# Side-chain swaps in a minibinder against an HxlR-family regulator

A phenylalanine is the sole aromatic residue in a largely helical, alanine-rich site on the target, a bacterial transcriptional regulator of the HxlR family. The starting minibinder has 64 residues and meets this site with two helices and the loop between them. All structures and changes in binding come from computation, not experiment.

Target sequence: MATQQKSLCPINLALEVFGDRWSLLIVRDMMFAGKRHFREFLQSEEGISSNILTERLGKLVECGVLGKTDDPTHKQKAIYSLTPMGIDLLPVVTQIGIWGRKHTAATKASGAPAAALEKGGPPLQKKMRASLRKAHLGRADTA

Starting binder: MSYFEEKFKEVLEEFGMKLESFGNAEDNKPLIDAMAEMFKEEAEEAGDKESAEELEELLKKIRQ

Modelled complex:
């Protein structure tokens, strides 16, 4: 069957990681809303189900976009973190938001983060990357 | 609440961005700062001095 052949195009390989409905929304929530816990991800306006969220978080951990650790202050609540691979999605999520603001039905309010990202340009991207590295990699960087 | 401060809070709620409840505010401080500055500029252009002053006070809290 022709469907047995796999494309090694980097765009296709990237879509195998985050080309579903939910993966980049989870990453958006981590980067822009500071979400780290399962219950926080469930609060997204897009309304992901708990079954889908469980599967997507597991996939993102397995593929190396996220890491998962126990929460020392809430030992029954795992903390999800972006890895360096995950943090490298910052420009991807940014450009999707900018494109969406310009070409789809985004309102002024819903498009405000994308507008701020576009206005801030490379200096803002640099600050955000540094903040994400500190928040998600801080202890790993010192090992 | 002034008009532009309320619009800013609506954006925060839509994206689940809370200054004091979930998540680490330092994770998203640069984006929140950039958005608050953008709303403050908008208030200034509209002549809404009350909103501009309230957003400036919020920026001071974010930046401390």
């Amino acid at each position: 069957m022709a469907t047995q052949q796999k494309s090694l195009c980097p765009i296709n390989l990237a879509l195998e990681v985050f080309g579903d409905r939910w993966s980049l929304l989870i990453v958006r929530d981590m980067m822009f809303a500071g979400k780290r816990h399962f219950r926080e991800f469930l609060q997204s306006e897009e309304g992901i189900s708990s079954n889908i969220l469980t599967e997507r978080l597991g996939k993102l951990v397995e593929c190396g976009v996220l890491g998962k650790t126990d929460d020392p202050t809430h030992k029954q609540k795992a903390i999800y973190s972006l890895t360096p691979m995950g943090i490298d999605l910052l420009p991807v999520v940014t450009q999707i938001g900018i494109w969406g603001r310009k070409h789809t039905a985004a309102t002024k309010a819903s498009g405000a983060p994308a507008a701020a990202l576009e206005k801030g340009g490379p200096p803002l991207q640099k600050k955000m990357r540094a903040s994400l590295r500190k928040a998600h990699l801080g202890r790993a960087d010192t090992a | 609440m002034s008009y532009f401060e309320e619009k800013f809070k609506e954006v925060l709620e839509e994206f689940g961005m809370k200054l004091e409840s979930f998540g680490n505010a330092e994770d998203n401080k640069p984006l929140i700062d950039a958005m608050a500055e953008m709303f403050k500029e908008e208030a200034e252009e509209a002549g809404d001095k009350e909103s501009a002053e309230e957003l400036e006070e919020l920026l001071k809290k974010i930046r401390q």

Each step makes swaps in the binder and compares the result with the incumbent, the best design so far.

## Step 1: M17W

Binder Met17, in the loop, rests against target Phe32 and Ala33. If M17W were made, predicted binding would be severely compromised, so the starting design remains the incumbent. The variant has no reliable pose. A rigid indole may not fit where flexible methionine does.

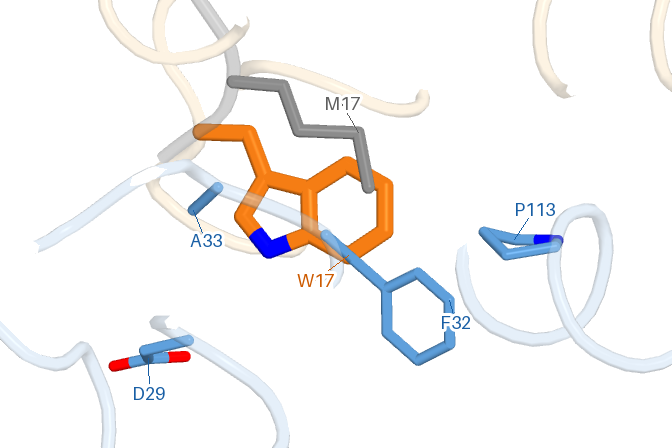
M17W near target Phe32 and Ala33, with the old side chain gray, the new one orange and target residues blue. These views use one predicted model apiece and draw its polar contacts as dashes; the text goes by what most predictions agree on, which may be fewer bonds.

## Step 2: F15L and E26Y

Binder Phe15, in the first helix, lies on target Ser110 and Pro113, while binder Glu26, in the second, forms a salt bridge with target Lys134. With F15L and E26Y, the binder is expected to bind far less avidly, and both are dropped. Its placement is uncertain. Losing either the ring against proline or the charge pair could be responsible.

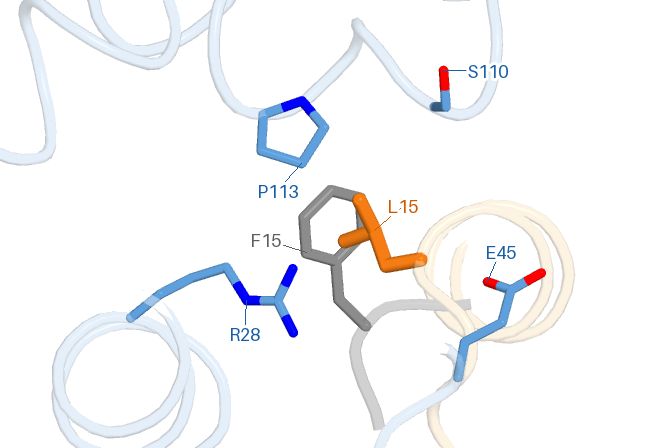
F15L, overlaid on the earlier pose, near target Ser110 and Pro113.

## Step 3: E14Y and M35W

Binder Glu14 touches target Ser110 from the first helix, and binder Met35 touches target Pro113 from the second. With E14Y and M35W, the modelled complex seems much more loosely bound, and the incumbent stays. No dependable pose emerges. Either large ring might hold the helices off the target.

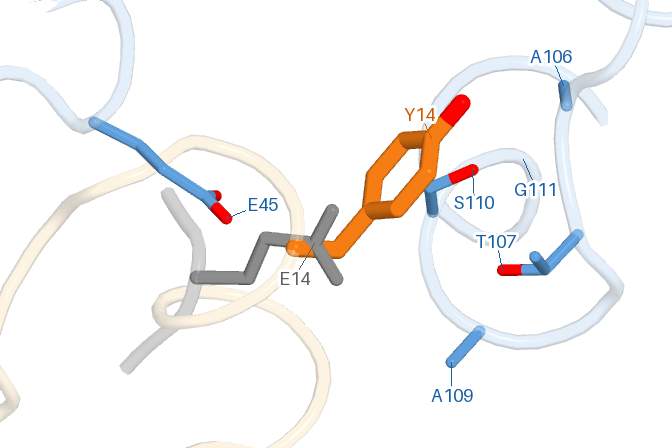
E14Y, overlaid on the earlier pose, near target Ala109 and Ser110.

## Step 4: D27P and L31T

In the binder's second helix, Asp27 pairs with target Arg36 and touches Ala135, while Leu31 nestles among target Phe32, Pro113, Leu117 and Met128. The prediction for D27P with L31T is greatly impaired binding, so neither is kept. The pose is unresolved. Proline removes a charge and constrains the backbone, and threonine puts a short polar group in a nonpolar pocket; either could hurt.

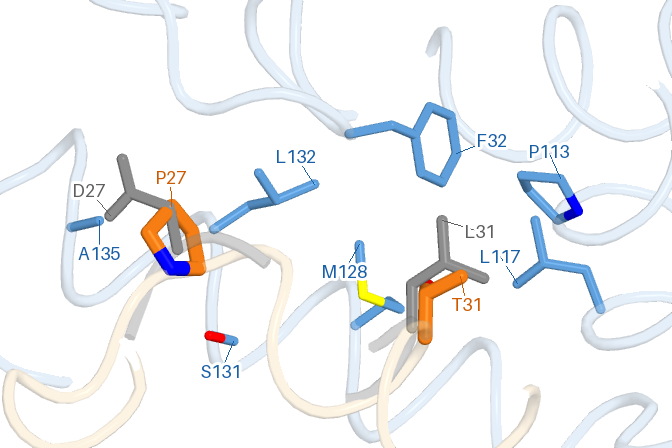
D27P and L31T near target Phe32, Pro113, Leu117, Met128 and Ala135.

## Step 5: G23T

Binder Gly23, in the loop, only grazes target Gly34 and Glu40. G23T likely leaves complex formation about the same and is not adopted. Thr23 makes no lasting contact with the target, which suggests that this position contributes little to the interface.

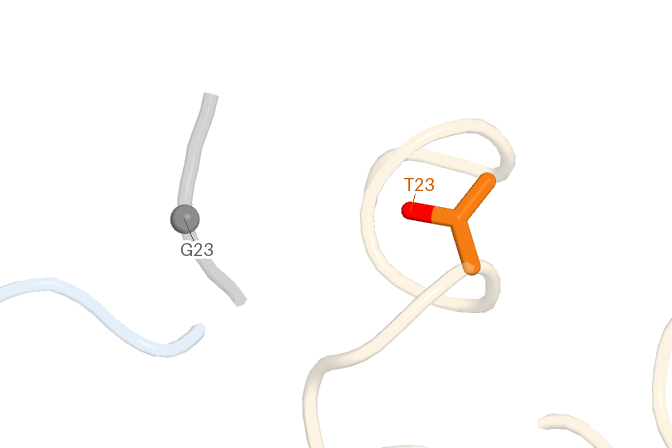
G23T, with the old binder overlaid on the new pose and no target residue close enough to draw.

## Step 6: F22L and F39H

Binder Phe22, in the loop, has no persistent target contact, whereas binder Phe39, in the second helix, sits on target Ala112. Carrying F22L and F39H, the binder is predicted to underperform the incumbent and is set aside. It cannot be placed with confidence. Polar histidine may suit the alanine surface poorly, but the loop swap could also be the cause.

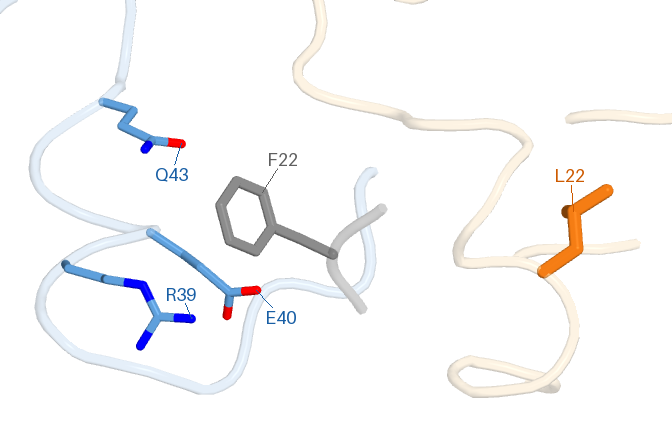
F22L, overlaid on the earlier pose, near target Arg39, Glu40 and Gln43.

## Step 7: L31S

This swap changes only binder Leu31, which occupies the pocket of target Phe32, Pro113, Leu117 and Met128. If L31S were made, computed binding would suffer greatly, so leucine stays. No trustworthy pose is found. Serine presumably leaves the pocket underfilled and its own hydroxyl without a partner.

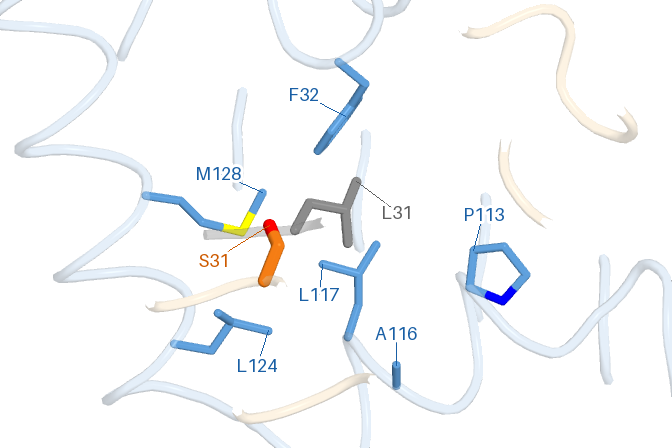
L31S among target Phe32, Pro113, Leu117 and Met128.

## Step 8: F15D and E26M

Binder Phe15 covers target Ser110 and Pro113, and binder Glu26 pairs with target Lys134. With F15D and E26M, the binder is predicted to bind less avidly, and the incumbent holds. The binding mode is unclear. As in step 2, a ring and an acid are replaced together, so their effects cannot be separated.

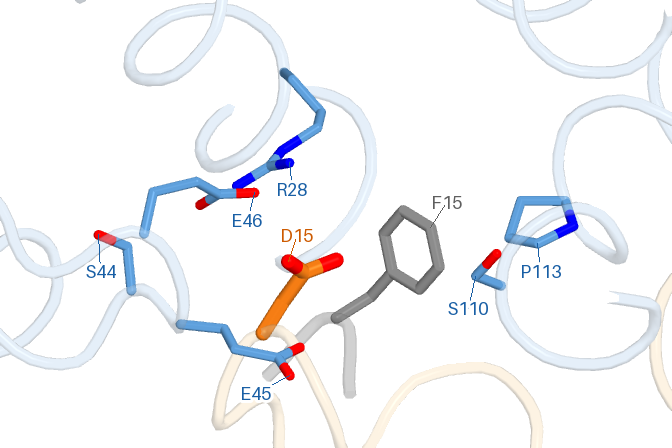
F15D, overlaid on the earlier pose, near target Arg28, Ser110 and Pro113.

## Step 9: L31F

Phenylalanine replaces binder Leu31 against target Phe32, Pro113, Leu117 and Met128. With L31F, the predicted complex seems far more loosely bound, and the swap is discarded. The variant settles into no convincing pose. Because phenylalanine is also hydrophobic, the pocket appears to select for size and shape as well.

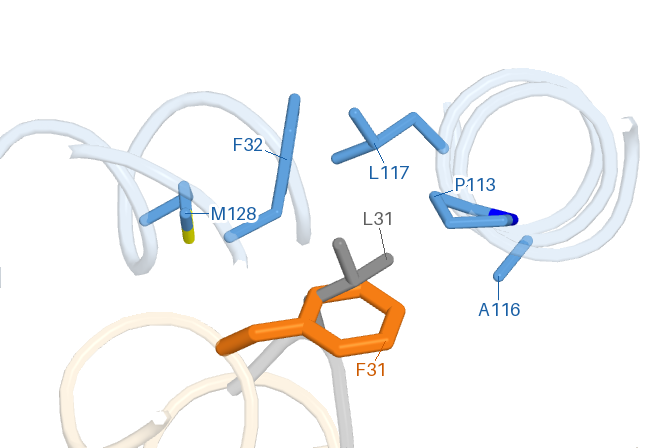
L31F among target Phe32, Pro113, Leu117 and Met128.

## Step 10: L31Y

Tyrosine now takes the place of binder Leu31 in the same nonpolar target pocket. The model gives sharply impaired binding for L31Y, leaving the incumbent unchanged. The pose is again uncertain. Smaller polar and larger aromatic residues both fare badly here, consistent with a close fit around leucine.

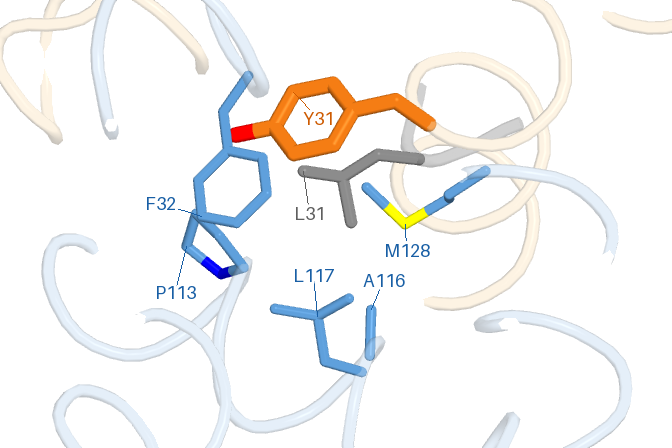
L31Y, overlaid on the earlier pose, among target Phe32, Pro113, Leu117 and Met128.

## Step 11: A34I

Binder Ala34, in the second helix, faces target Leu124. A34I likely disfavors complex formation strongly and is not carried forward. No firm pose results. The helix may approach the target too closely here to admit a branched side chain.

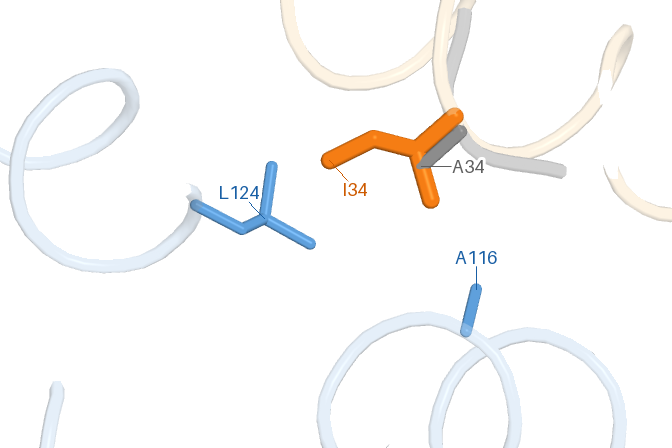
A34I, overlaid on the earlier pose, near target Ala116 and Leu124.

## Step 12: E26N

Binder Glu26, the partner of target Lys134, is swapped on its own. The E26N binder is predicted to bind less well than the incumbent, so glutamate is retained. Its position on the target is poorly defined. Shorter, neutral asparagine cannot form the salt bridge, which may explain the loss.

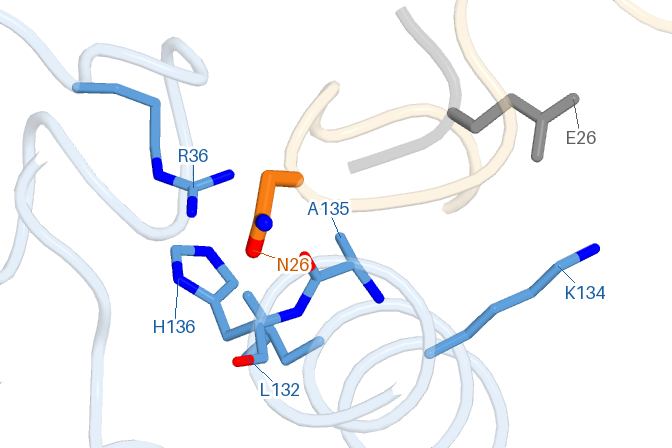
E26N, overlaid on the earlier pose, near target Arg36 and Lys134.

## Step 13: F22V

Valine replaces binder Phe22, the loop residue without a regular target partner. If F22V were made, modelled binding would be compromised, and the swap is dropped. There is no reliable pose, and target contacts do not explain the result. The ring may instead support the binder's own fold.

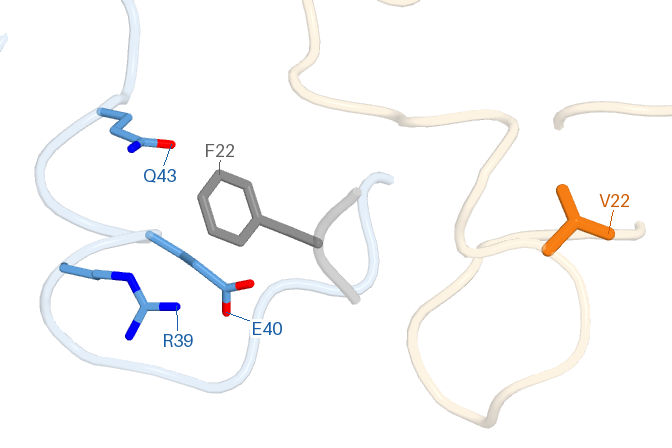
F22V, overlaid on the earlier pose, near target Arg39, Glu40 and Gln43.

## Step 14: K7E and F22W

Neither binder Lys7, in the first helix, nor binder Phe22 touches the target consistently. With K7E and F22W, the binder is expected to bind much as before, and the incumbent stands.

Glu7 packs against target Lys108 and forms a salt bridge with it, Trp22 makes no steady contact, and binder Met35 gains target Ala112. The new charge pair brings no evident net benefit, although the swaps could offset each other. The tolerance of tryptophan fits a need for a large ring at position 22.

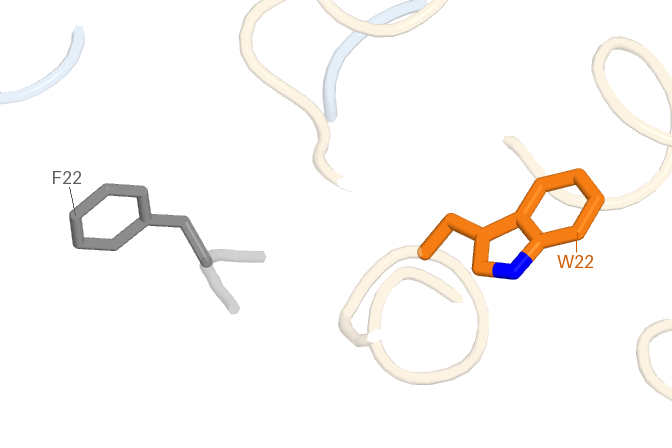
F22W, with the old binder overlaid on the new pose and no target residue close enough to draw.

## Step 15: V11S

Binder Val11, in the first helix, contacts target Ala109 and Ala112. With V11S, the modelled complex seems more tightly bound, and this variant becomes the incumbent.

Ser11 still packs against target Ala109 and now hydrogen-bonds to its backbone. Binder Lys7 also gains target Lys108, binder Phe15 reaches target Phe32, and binder Met35 reaches target Ala116. The smaller side chain may let the binder settle closer while its hydroxyl anchors the helix.

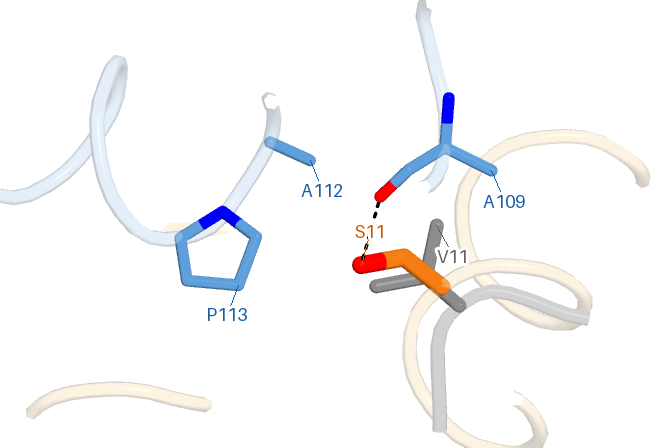
V11S near target Ala109, Ala112 and Pro113.

## Step 16: E14M

Binder Glu14 lies against target Ser110. The computed result for E14M is improved binding, so the new incumbent carries it along with V11S. Met14 covers target Ala109 as well as Ser110. A flexible, uncharged chain plausibly suits these small residues better than a carboxylate, which is costly to shield from water.

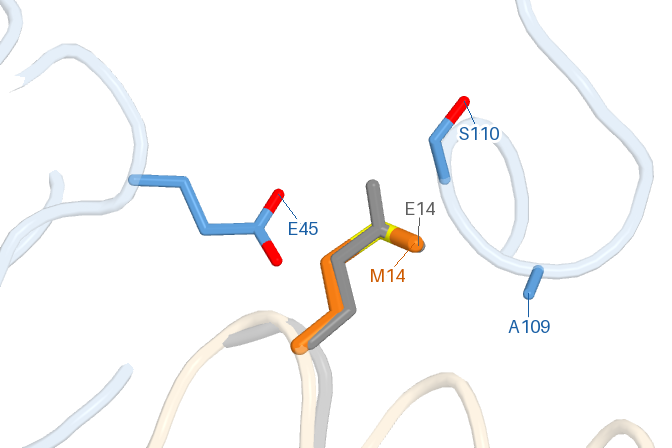
E14M near target Glu45, Ala109 and Ser110.

## Step 17: F39D

In the incumbent, binder Phe39 packs against target Lys108 and Ala112. F39D likely disfavors complex formation to a large degree and is rejected.

Asp39 holds no stable target contact despite the nearby lysine. Binder Lys7 also loses target Lys108, binder Phe15 loses target Phe32, and binder Met38 loses target Ala112. The ring's nonpolar bulk seems to help seat both helices, a role a short acid cannot fill.

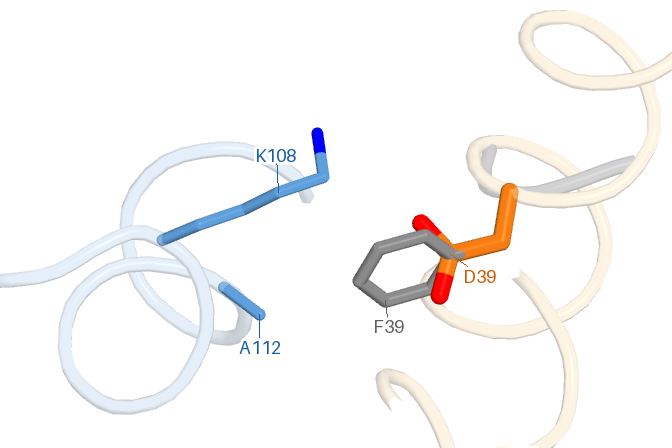
F39D near target Lys108 and Ala112.

## Step 18: K7I and D27S

Binder Lys7 rests on target Lys108, while binder Asp27 now contacts target Leu132 and Ala135 and hydrogen-bonds to target His136. Carrying K7I and D27S, the binder is predicted to outperform the incumbent, and both swaps are kept.

Ile7 packs on target Lys108 and Ala109, whereas Ser27 only brushes target Met128, Ser131, Leu132 and Ala135. Isoleucine may add nonpolar contact and relieve repulsion between lysines, and serine removes a charge from beside a nonpolar patch. Neither swap is tested alone, so the credit cannot be assigned.

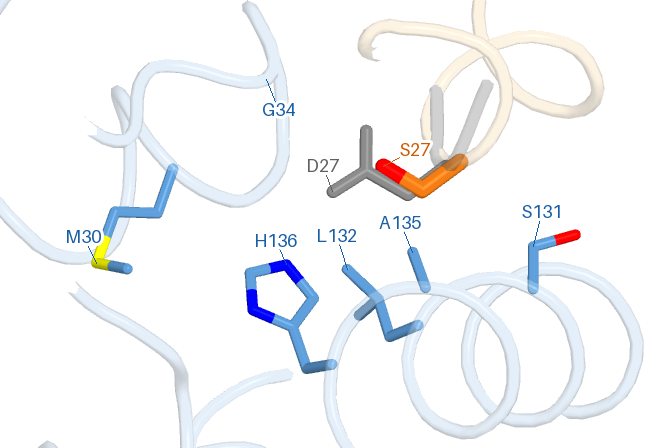
D27S near target Ser131, Leu132, Ala135 and His136.

## The final design and the target's preferences

The best design carries K7I, V11S, E14M and D27S. It is predicted to bind far better than the start, with a confidently modelled interface.

Final binder: MSYFEEIFKESLEMFGMKLESFGNAESNKPLIDAMAEMFKEEAEEAGDKESAEELEELLKKIRQ

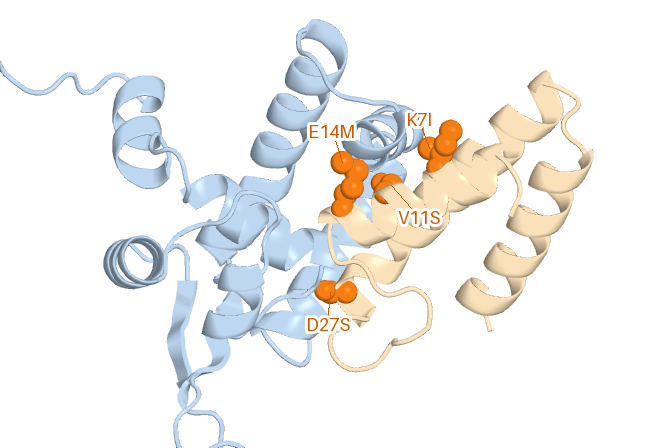
The final complex, with the target pale blue, the binder pale orange and side chains that differ from the start as orange spheres.

The predictions favor a closely fitted nonpolar core around target Phe32 and Pro113. It is built from binder Leu31 in its pocket, Phe15, and flexible Met17 and Met35, with binder Asn28 hydrogen-bonding to the backbone of target Phe32. Binder Ala34 suits the close approach to target Leu124, while binder Met38 and Phe39 cover target Ala112.

Along target Lys108 to Ser110, the predictions favor a small hydrogen-bonding residue at binder position 11, methionine at 14 and, less certainly, isoleucine at 7. At the rim, binder Glu41 and Glu42 pair with target Lys119 and Lys108, though neither is varied. Binder Glu26 and an aromatic residue at 22 also seem worth keeping, even without steady target contacts in the final model.

The changes to avoid, by these predictions, are extra bulk at binder positions 17 and 34, small polar or aromatic residues at 31, and aspartate at 39.